User: The target is the YdhG-like domain-containing protein from Dyadobacter, and the binder is an antibody Fv.
Target sequence: MRDIDRYFMEKPEPARSCLVALRHLILSFDPQIREDWQYKMPFYKLGPKRLCYLWTEKKAGTPYLGIVDGYLLDHPLLLAEKRSRMKILLINPAEDLPLETIHEILEKARANLRIQ
Starting binder, heavy-chain then light-chain: VH: DVQLQESGPSLVKPSQTLSLTCSVTGDSVDDSELSWIRKFPGNRLEYMGYVMMEEEEDYNPSLKSRISITRDTSKNQYYLDLNSVTTEDTATYYCANEMLKYWGQGTLVTVSA VL: DIVLTQSPATLSVTPGNSVSLSCRASQSVSKRLHWYQQKSHESPRLLIKAVSQLMSGIPSRFSGSGSGTDFTLSINSVETEDFGMYFCQQGYDLPWTFGGGTKLEIK

Folding the sequences together gives this model.
């Protein structure tokens, strides 16, 4: 069993189902996205560049979508907190995924990777 | 907020391995990255590489065969190993976190016979 | 490697006057250009990220501008605490690189 598959399988509910749904949503967003196990975390890449990752908050265990170069974009729900590079979208695992919000954020993040 | 401190030997002989530790303390986020940067005599800065979490990620190609950057998450420590040093590796070595927002004090390492 | 050329190498200024520091990249780095200050016997400090985003705790007399290949750090009404080295850094392509620095010194 690959380490990335173990990561998703070993999460307690409701976080497990939430993270699995986020995984599928990210992979369906763009057919060029490749999933990779980096830093013992699921990362999603477009070519050599990292787009986003999935993780959980240290204390609360709340799932979140991390945007690697989040400092290059603004969105009301995308939080920097004490981060200077990355920003996160906290996901409530007891509710349906905020599909429009996630899509907007992923579109902006992808656009920032493609700027020349 | 976050404090970083480099530790290790200040004098290393040519052909040996330079090993440094960066200790991270204070309020930090779990998904932080850690970089190693060195400053040569004459004020030139060189980005050596970084790691996020526990894995080597991105190394400066000029150092690729000699460098290893690793992390121990249980100790909040990061390690730099630079093999086969020469006098040209004499520099002040810094660790830095959060897109180089937080820097350690730096430690001068002299490579001399 | 992406080369960042900073000019001038040294800039002498009387406190109260304003200055501009230049950083030119050998190819476009988009908005992934950052500015650092390093005073004597201190570690570098991040002043500005992503061209123009002023870091918390940095005085408003600092500002950044530019895009692509040409970038400027401006200091309005230089204060004595501002003297030191200033470096630009690109985070666009590996290896990430720094400019050679501009020394800001008292005239």
What does the site look like?

Reply: It is strongly basic, with K40, K49, R50, K58, K82, R83 and R85 on strands and loops. Among them lie aromatics (W37, Y39, F43, Y53, W55, Y71) and M41 and M86. D69 and E81 are the acidic exceptions, and the helix end at N112 to L113 borders the patch. Residues are numbered sequentially along each chain. Every structure and every verdict on binding here comes from computation, not from an experiment. The starting binder is the first lead, and the model finds no dependable placement for it on the target.

User: Does light-chain K31->Y, in CDR-L1, turn this binder into a better or a worse one?

Reply: A worse binder, by prediction, so the current lead stays. The edit swaps a flexible positive side chain for a neutral aromatic one. Neither version has a reliable pose, so no contacts explain the result.

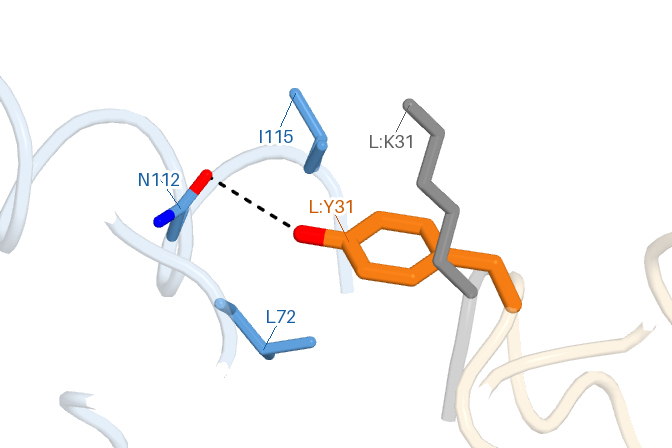
Light-chain K31->Y near target L72, N112 and I115, with the old side chain gray, the new one orange and the target's residues blue. The close-ups each come from a single predicted structure, whose polar contacts are dashed; only those that persist from model to model count as bonds in the text.

User: Would heavy-chain V29->E with heavy-chain M99->G tighten or loosen the grip on the target? One is in CDR-H1, the other in CDR-H3.

Reply: Loosen it, the predictions say, and the current lead is kept. V29->E puts a charge where there was a small greasy side chain, and M99->G removes a side chain altogether. Without a dependable pose before or after, the loss can't be traced to either edit.

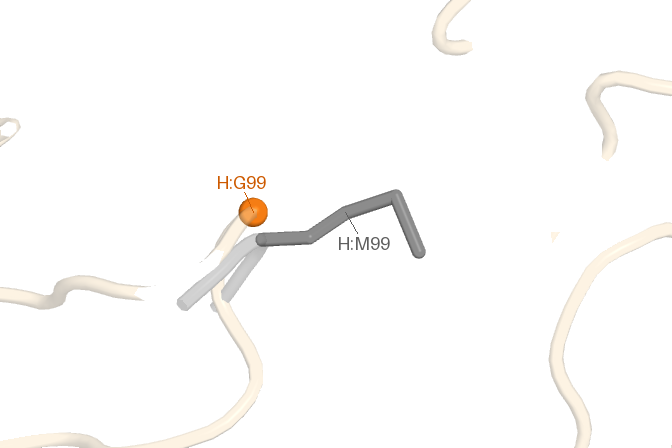
Heavy-chain M99->G, with the old binder laid onto the new pose and no target residue close enough to be drawn.

User: What is heavy-chain K101->T, at the end of CDR-H3, likely to do to binding?

Reply: Likely diminish it, so this candidate is dropped. Threonine is shorter and uncharged. Contacts are again too uncertain to say why that should matter.

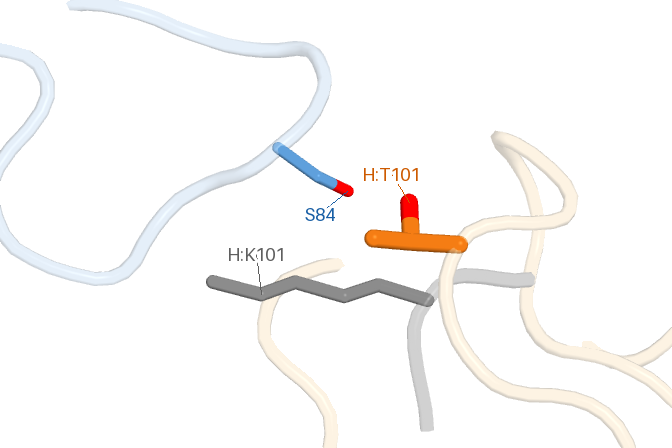
Heavy-chain K101->T, with target S84.

User: What happens to binding when the binder carries heavy-chain D30->W and heavy-chain M52->I, in CDR-H1 and CDR-H2?

Reply: Binding probably deteriorates, and the starting binder remains the current lead. The pair trades an acid for a bulky aromatic and a long, flexible side chain for a stiffer branched one. No trustworthy pose shows which edit hurts.

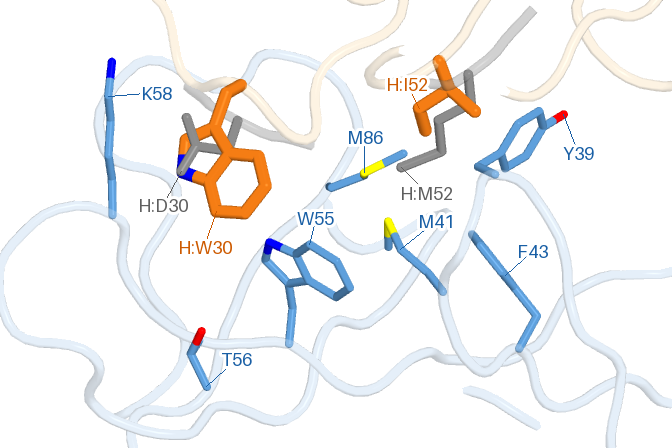
Heavy-chain D30->W and M52->I, with target Y39, M41, F43, W55, T56, K58 and M86.

User: Is the heavy-chain V29->Y version a better binder than the current lead?

Reply: Yes, it is predicted to be the better binder, and it becomes the current lead. The model now offers a usable pose. In it, the Y29 side chain hydrogen-bonds to the backbone of target K82 and lies against K82 and R83. A likely reason is that tyrosine brings both an aromatic ring and a hydroxyl, where valine is small and can't hydrogen-bond through its side chain.

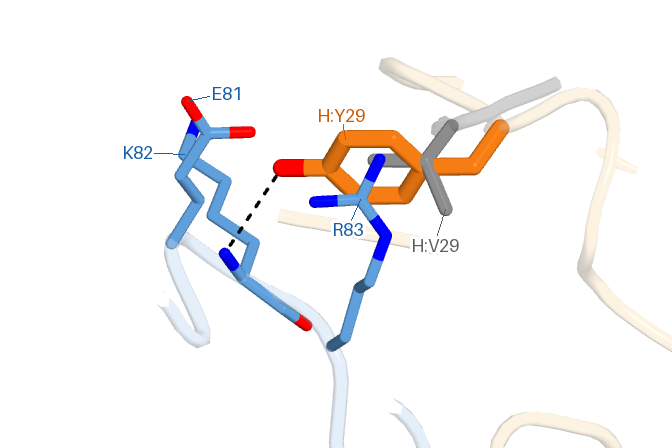
Heavy-chain V29->Y, with target E81, K82 and R83.

User: Is the candidate with heavy-chain E56->S and heavy-chain E98->D predicted to bind less well than the current lead?

Reply: No; much better binding is predicted, and both edits are carried forward. In CDR-H3, E98 hydrogen-bonds to S84 through its backbone and its side chain. D98 keeps a side-chain bond to the S84 backbone, adds one to S84 itself, and sits against R83 and S84. In CDR-H2, E56 lies over Q38 and Y39, while S56 only grazes Y39. The shorter acid may simply fit S84 better, but the edits came together, so neither can be credited alone.

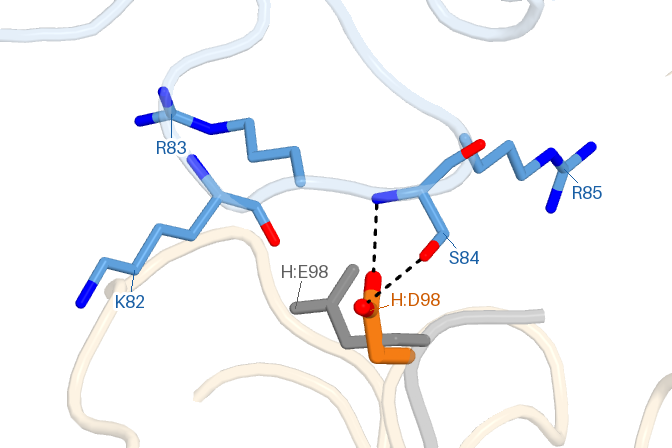
Heavy-chain E98->D, with target K82, R83, S84 and R85.

User: Do heavy-chain Y29->H and heavy-chain E57->H make a better or a worse binder?

Reply: A worse binder, by prediction, so Y29 and E57 stay. H29 gains a hydrogen bond to R83 but gives up Y29's bond to the K82 backbone. H57 rests on Y39, which E57 touches only lightly along with W37 and Q38. Nearby, D30 loses its hydrogen bond to W55 and D58 its salt bridge with R50. Replacing an acid beside a basic patch may contribute, though the two edits can't be separated.

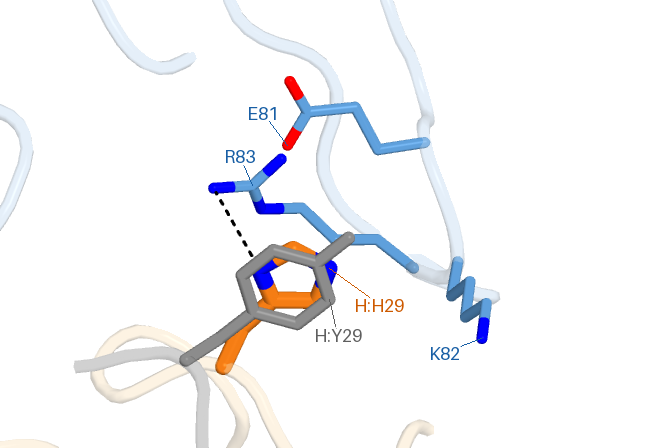
Heavy-chain Y29->H, with target E81, K82 and R83.

User: Would heavy-chain S28->T with light-chain Q53->K tighten or loosen the grip?

Reply: Tighten it, according to the predictions, and this candidate becomes the current lead. The contacts hardly account for it. T28 keeps the backbone hydrogen bond to K58 that S28 makes, and K53, in CDR-L2, keeps Q53's side-chain bond to the backbone of Y71. Heavy-chain Y50 even loses a hydrogen bond to R50.

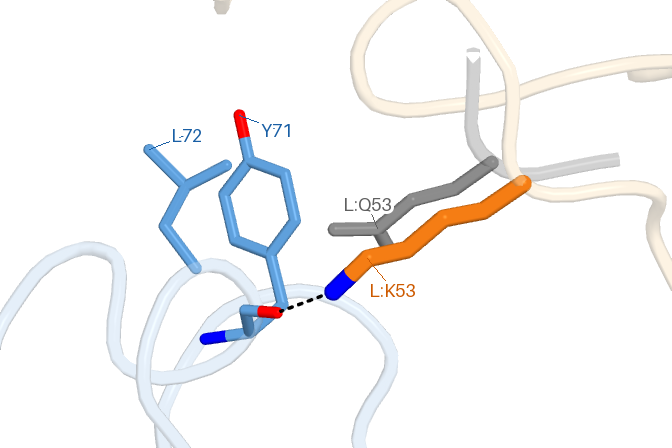
Light-chain Q53->K, with target Y71 and L72.

User: What are heavy-chain Y50->R and light-chain K49->D likely to do to binding?

Reply: Likely diminish it, and by a wide margin, so neither is kept. Heavy-chain Y50 hydrogen-bonds to target Y39 and rests on it. The arginine that replaces it sits near target R50 and R85, where like charges should repel. Light-chain K49, a framework residue, leans on Y71 and hydrogen-bonds to the backbone of S84, whereas D49 only brushes Y71. Both swaps look costly, but their shares are unknown.

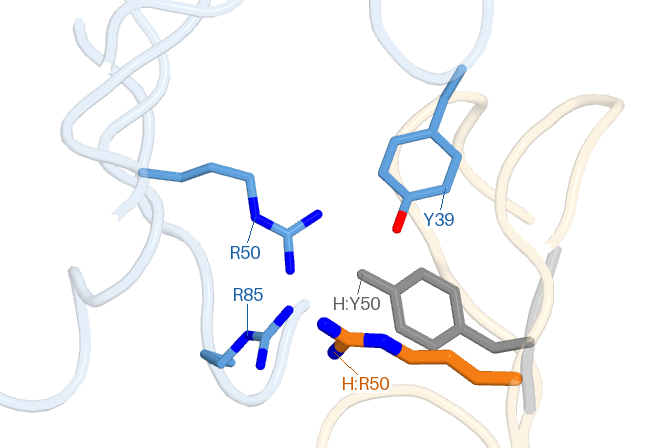
Heavy-chain Y50->R, with target Y39, R50 and R85.

User: What happens to binding when the binder carries light-chain K31->F?

Reply: Binding probably deteriorates, and K31 stays in the current lead. K31 lies along Q116, while F31 makes only slight contact with L72. The likely problem is that phenylalanine can neither carry a charge nor hydrogen-bond through its side chain at this fairly polar edge. Heavy-chain D27 does gain a salt bridge with K82, but that doesn't rescue the prediction.

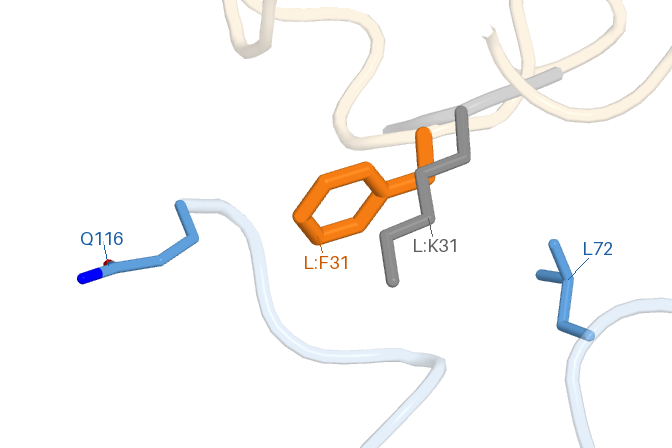
Light-chain K31->F, with target L72 and Q116.

User: Is the version with heavy-chain D31->Y and heavy-chain M99->L a better binder than the current lead?

Reply: No, it is predicted to be a much poorer one, and the current lead stands. D31 hydrogen-bonds to Y53 and Y64 and forms a salt bridge with R83. Y31 has none of these and settles on M41 and M86 instead. L99 keeps the contacts of M99 with Y71, S84 and R85. That points to the lost acid at 31, without proving it.

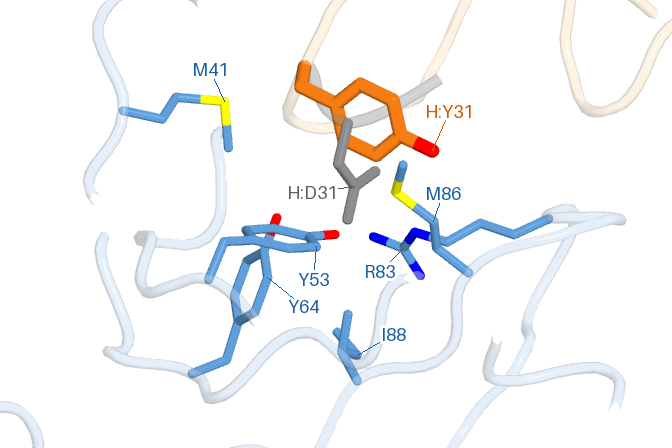
Heavy-chain D31->Y, with target M41, Y53, Y64, R83, M86 and I88.

User: Is the candidate with heavy-chain D30->A and heavy-chain E57->I predicted to bind less well than the current lead?

Reply: Yes, it is predicted to be a much poorer binder, so both acids are retained. D30 hydrogen-bonds to W55 and forms a salt bridge with K58, but A30 just grazes W55. E57 covers Q38 and Y39, and I57 has only a slight touch on Y39. The plausible reason is the loss of two negative charges from a basic site.

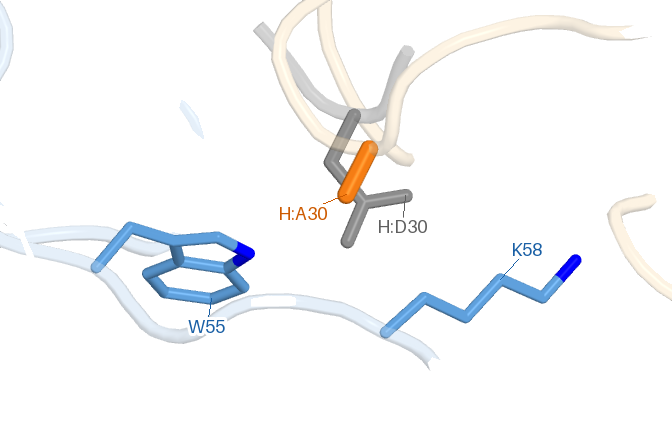
Heavy-chain D30->A, with target W55 and K58.

User: Do heavy-chain M52->F and heavy-chain E57->N make a better or a worse binder?

Reply: A much worse binder, by prediction, and the current lead is unchanged. F52 keeps M52's contacts with Y39 and M41 and adds F43, so extra contact is no guarantee of a gain. N57 still rests on Y39 but leaves Q38. It also lacks E57's negative charge, which may matter here, though F52 could share the blame.

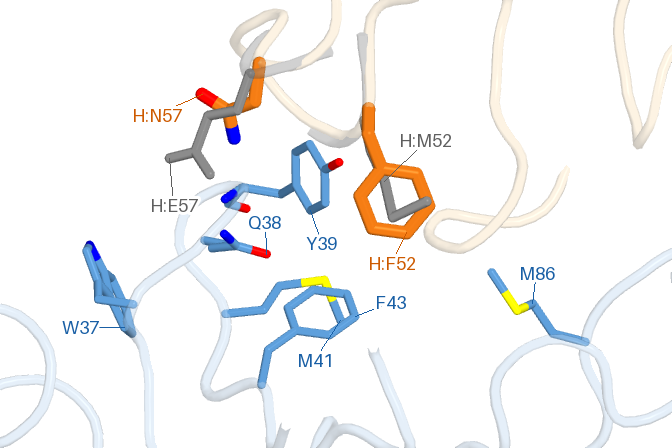
Heavy-chain M52->F and E57->N, with target W37, Q38, Y39, M41, F43 and M86.

User: Would heavy-chain M99->Q with light-chain K53->F tighten or loosen the grip?

Reply: Loosen it, and considerably, in the predictions, so this candidate is set aside. M99 nestles against Y71, S84 and R85, while Q99 hydrogen-bonds to Y39. K53's bond to the Y71 backbone disappears, and F53 finds no lasting partner. The whole binder also docks differently, so single contacts can't explain the drop.

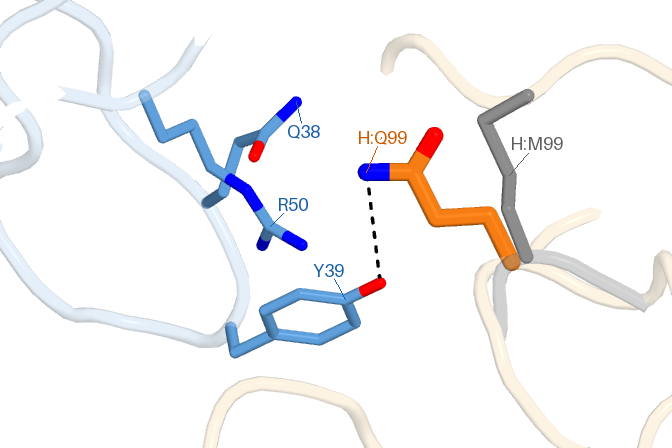
Heavy-chain M99->Q, with the old binder laid onto the new pose and target Q38, Y39 and R50.

User: What are heavy-chain E55->G and light-chain Y92->D likely to do to binding?

Reply: Likely diminish it, so both original residues stay. In CDR-L3, Y92 rests on target K49 and I115. D92 keeps only the backbone hydrogen bond to K49, probably because it is too small to replace the ring's contact. E55 touches Y39 and K40 lightly, and G55 touches nothing. The two effects can't be told apart.

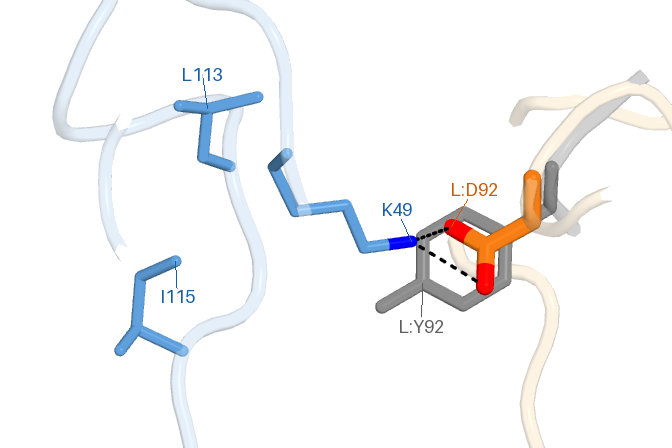
Light-chain Y92->D, with target K49, L113 and I115.

User: What happens to binding when the binder carries light-chain K31->R and light-chain K49->T?

Reply: Binding probably improves, and both edits enter the current lead. R31 hydrogen-bonds to the backbone of L72 and to N112, and lies against L72, where K31 has only Q116. Arginine's greater capacity for hydrogen bonds is a likely reason. T49 gives up K49's contacts with Y71 and S84, apparently at no net cost in this pairing.

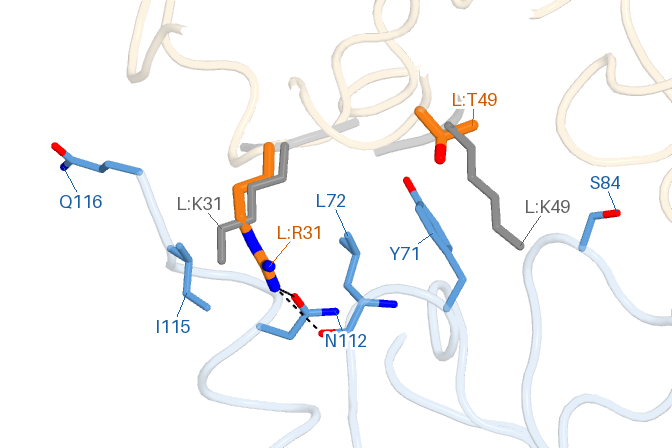
Light-chain K31->R and K49->T, with target Y71, L72, S84, N112, I115 and Q116.

User: Which design stands as the overall best?

Reply: That last candidate. It carries heavy-chain S28->T, V29->Y, E56->S and E98->D, and light-chain K31->R, K49->T and Q53->K. It is predicted to bind far better than the starting binder, with a pose the model now trusts.
Final binder, heavy-chain then light-chain: VH: DVQLQESGPSLVKPSQTLSLTCSVTGDTYDDSELSWIRKFPGNRLEYMGYVMMEESEDYNPSLKSRISITRDTSKNQYYLDLNSVTTEDTATYYCANDMLKYWGQGTLVTVSA VL: DIVLTQSPATLSVTPGNSVSLSCRASQSVSRRLHWYQQKSHESPRLLITAVSKLMSGIPSRFSGSGSGTDFTLSINSVETEDFGMYFCQQGYDLPWTFGGGTKLEIK

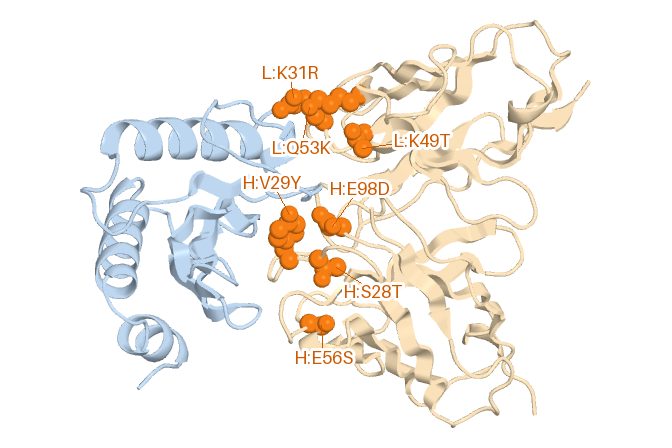
The whole final complex, target pale blue and binder pale orange, with the side chains that differ from the start as orange spheres.

User: So what does this target want from a binder?

Reply: Above all, the predictions favor acids on the heavy-chain facing the basic patch. In the final model, D27 pairs with K82, D30 with K58, D31 with R83, E33 with R85, E54 and E55 with K40, and D58 with R50. D98 hydrogen-bonds to the backbone of S84 and R85. Neutral swaps at 30 and 31 and three different replacements at 57 all fare worse, though always alongside another edit.

Between the acids, the predictions favor tyrosine at heavy-chain 29 and 50, and methionine at 52 and 99. Y29 wins on its own over valine; the other substitutes tried at these four positions all came in losing pairs. On the light-chain, position 31 favors a basic side chain: tyrosine and phenylalanine each lose on their own, while arginine wins alongside K49->T. R32 pairs with D69, D93 with target K49, and Y92 supplies an aromatic surface.

What to avoid, on these predictions, is positive charge facing R50 and R85, the loss of acids near the lysines and arginines, and the assumption that a bigger or greasier side chain must help.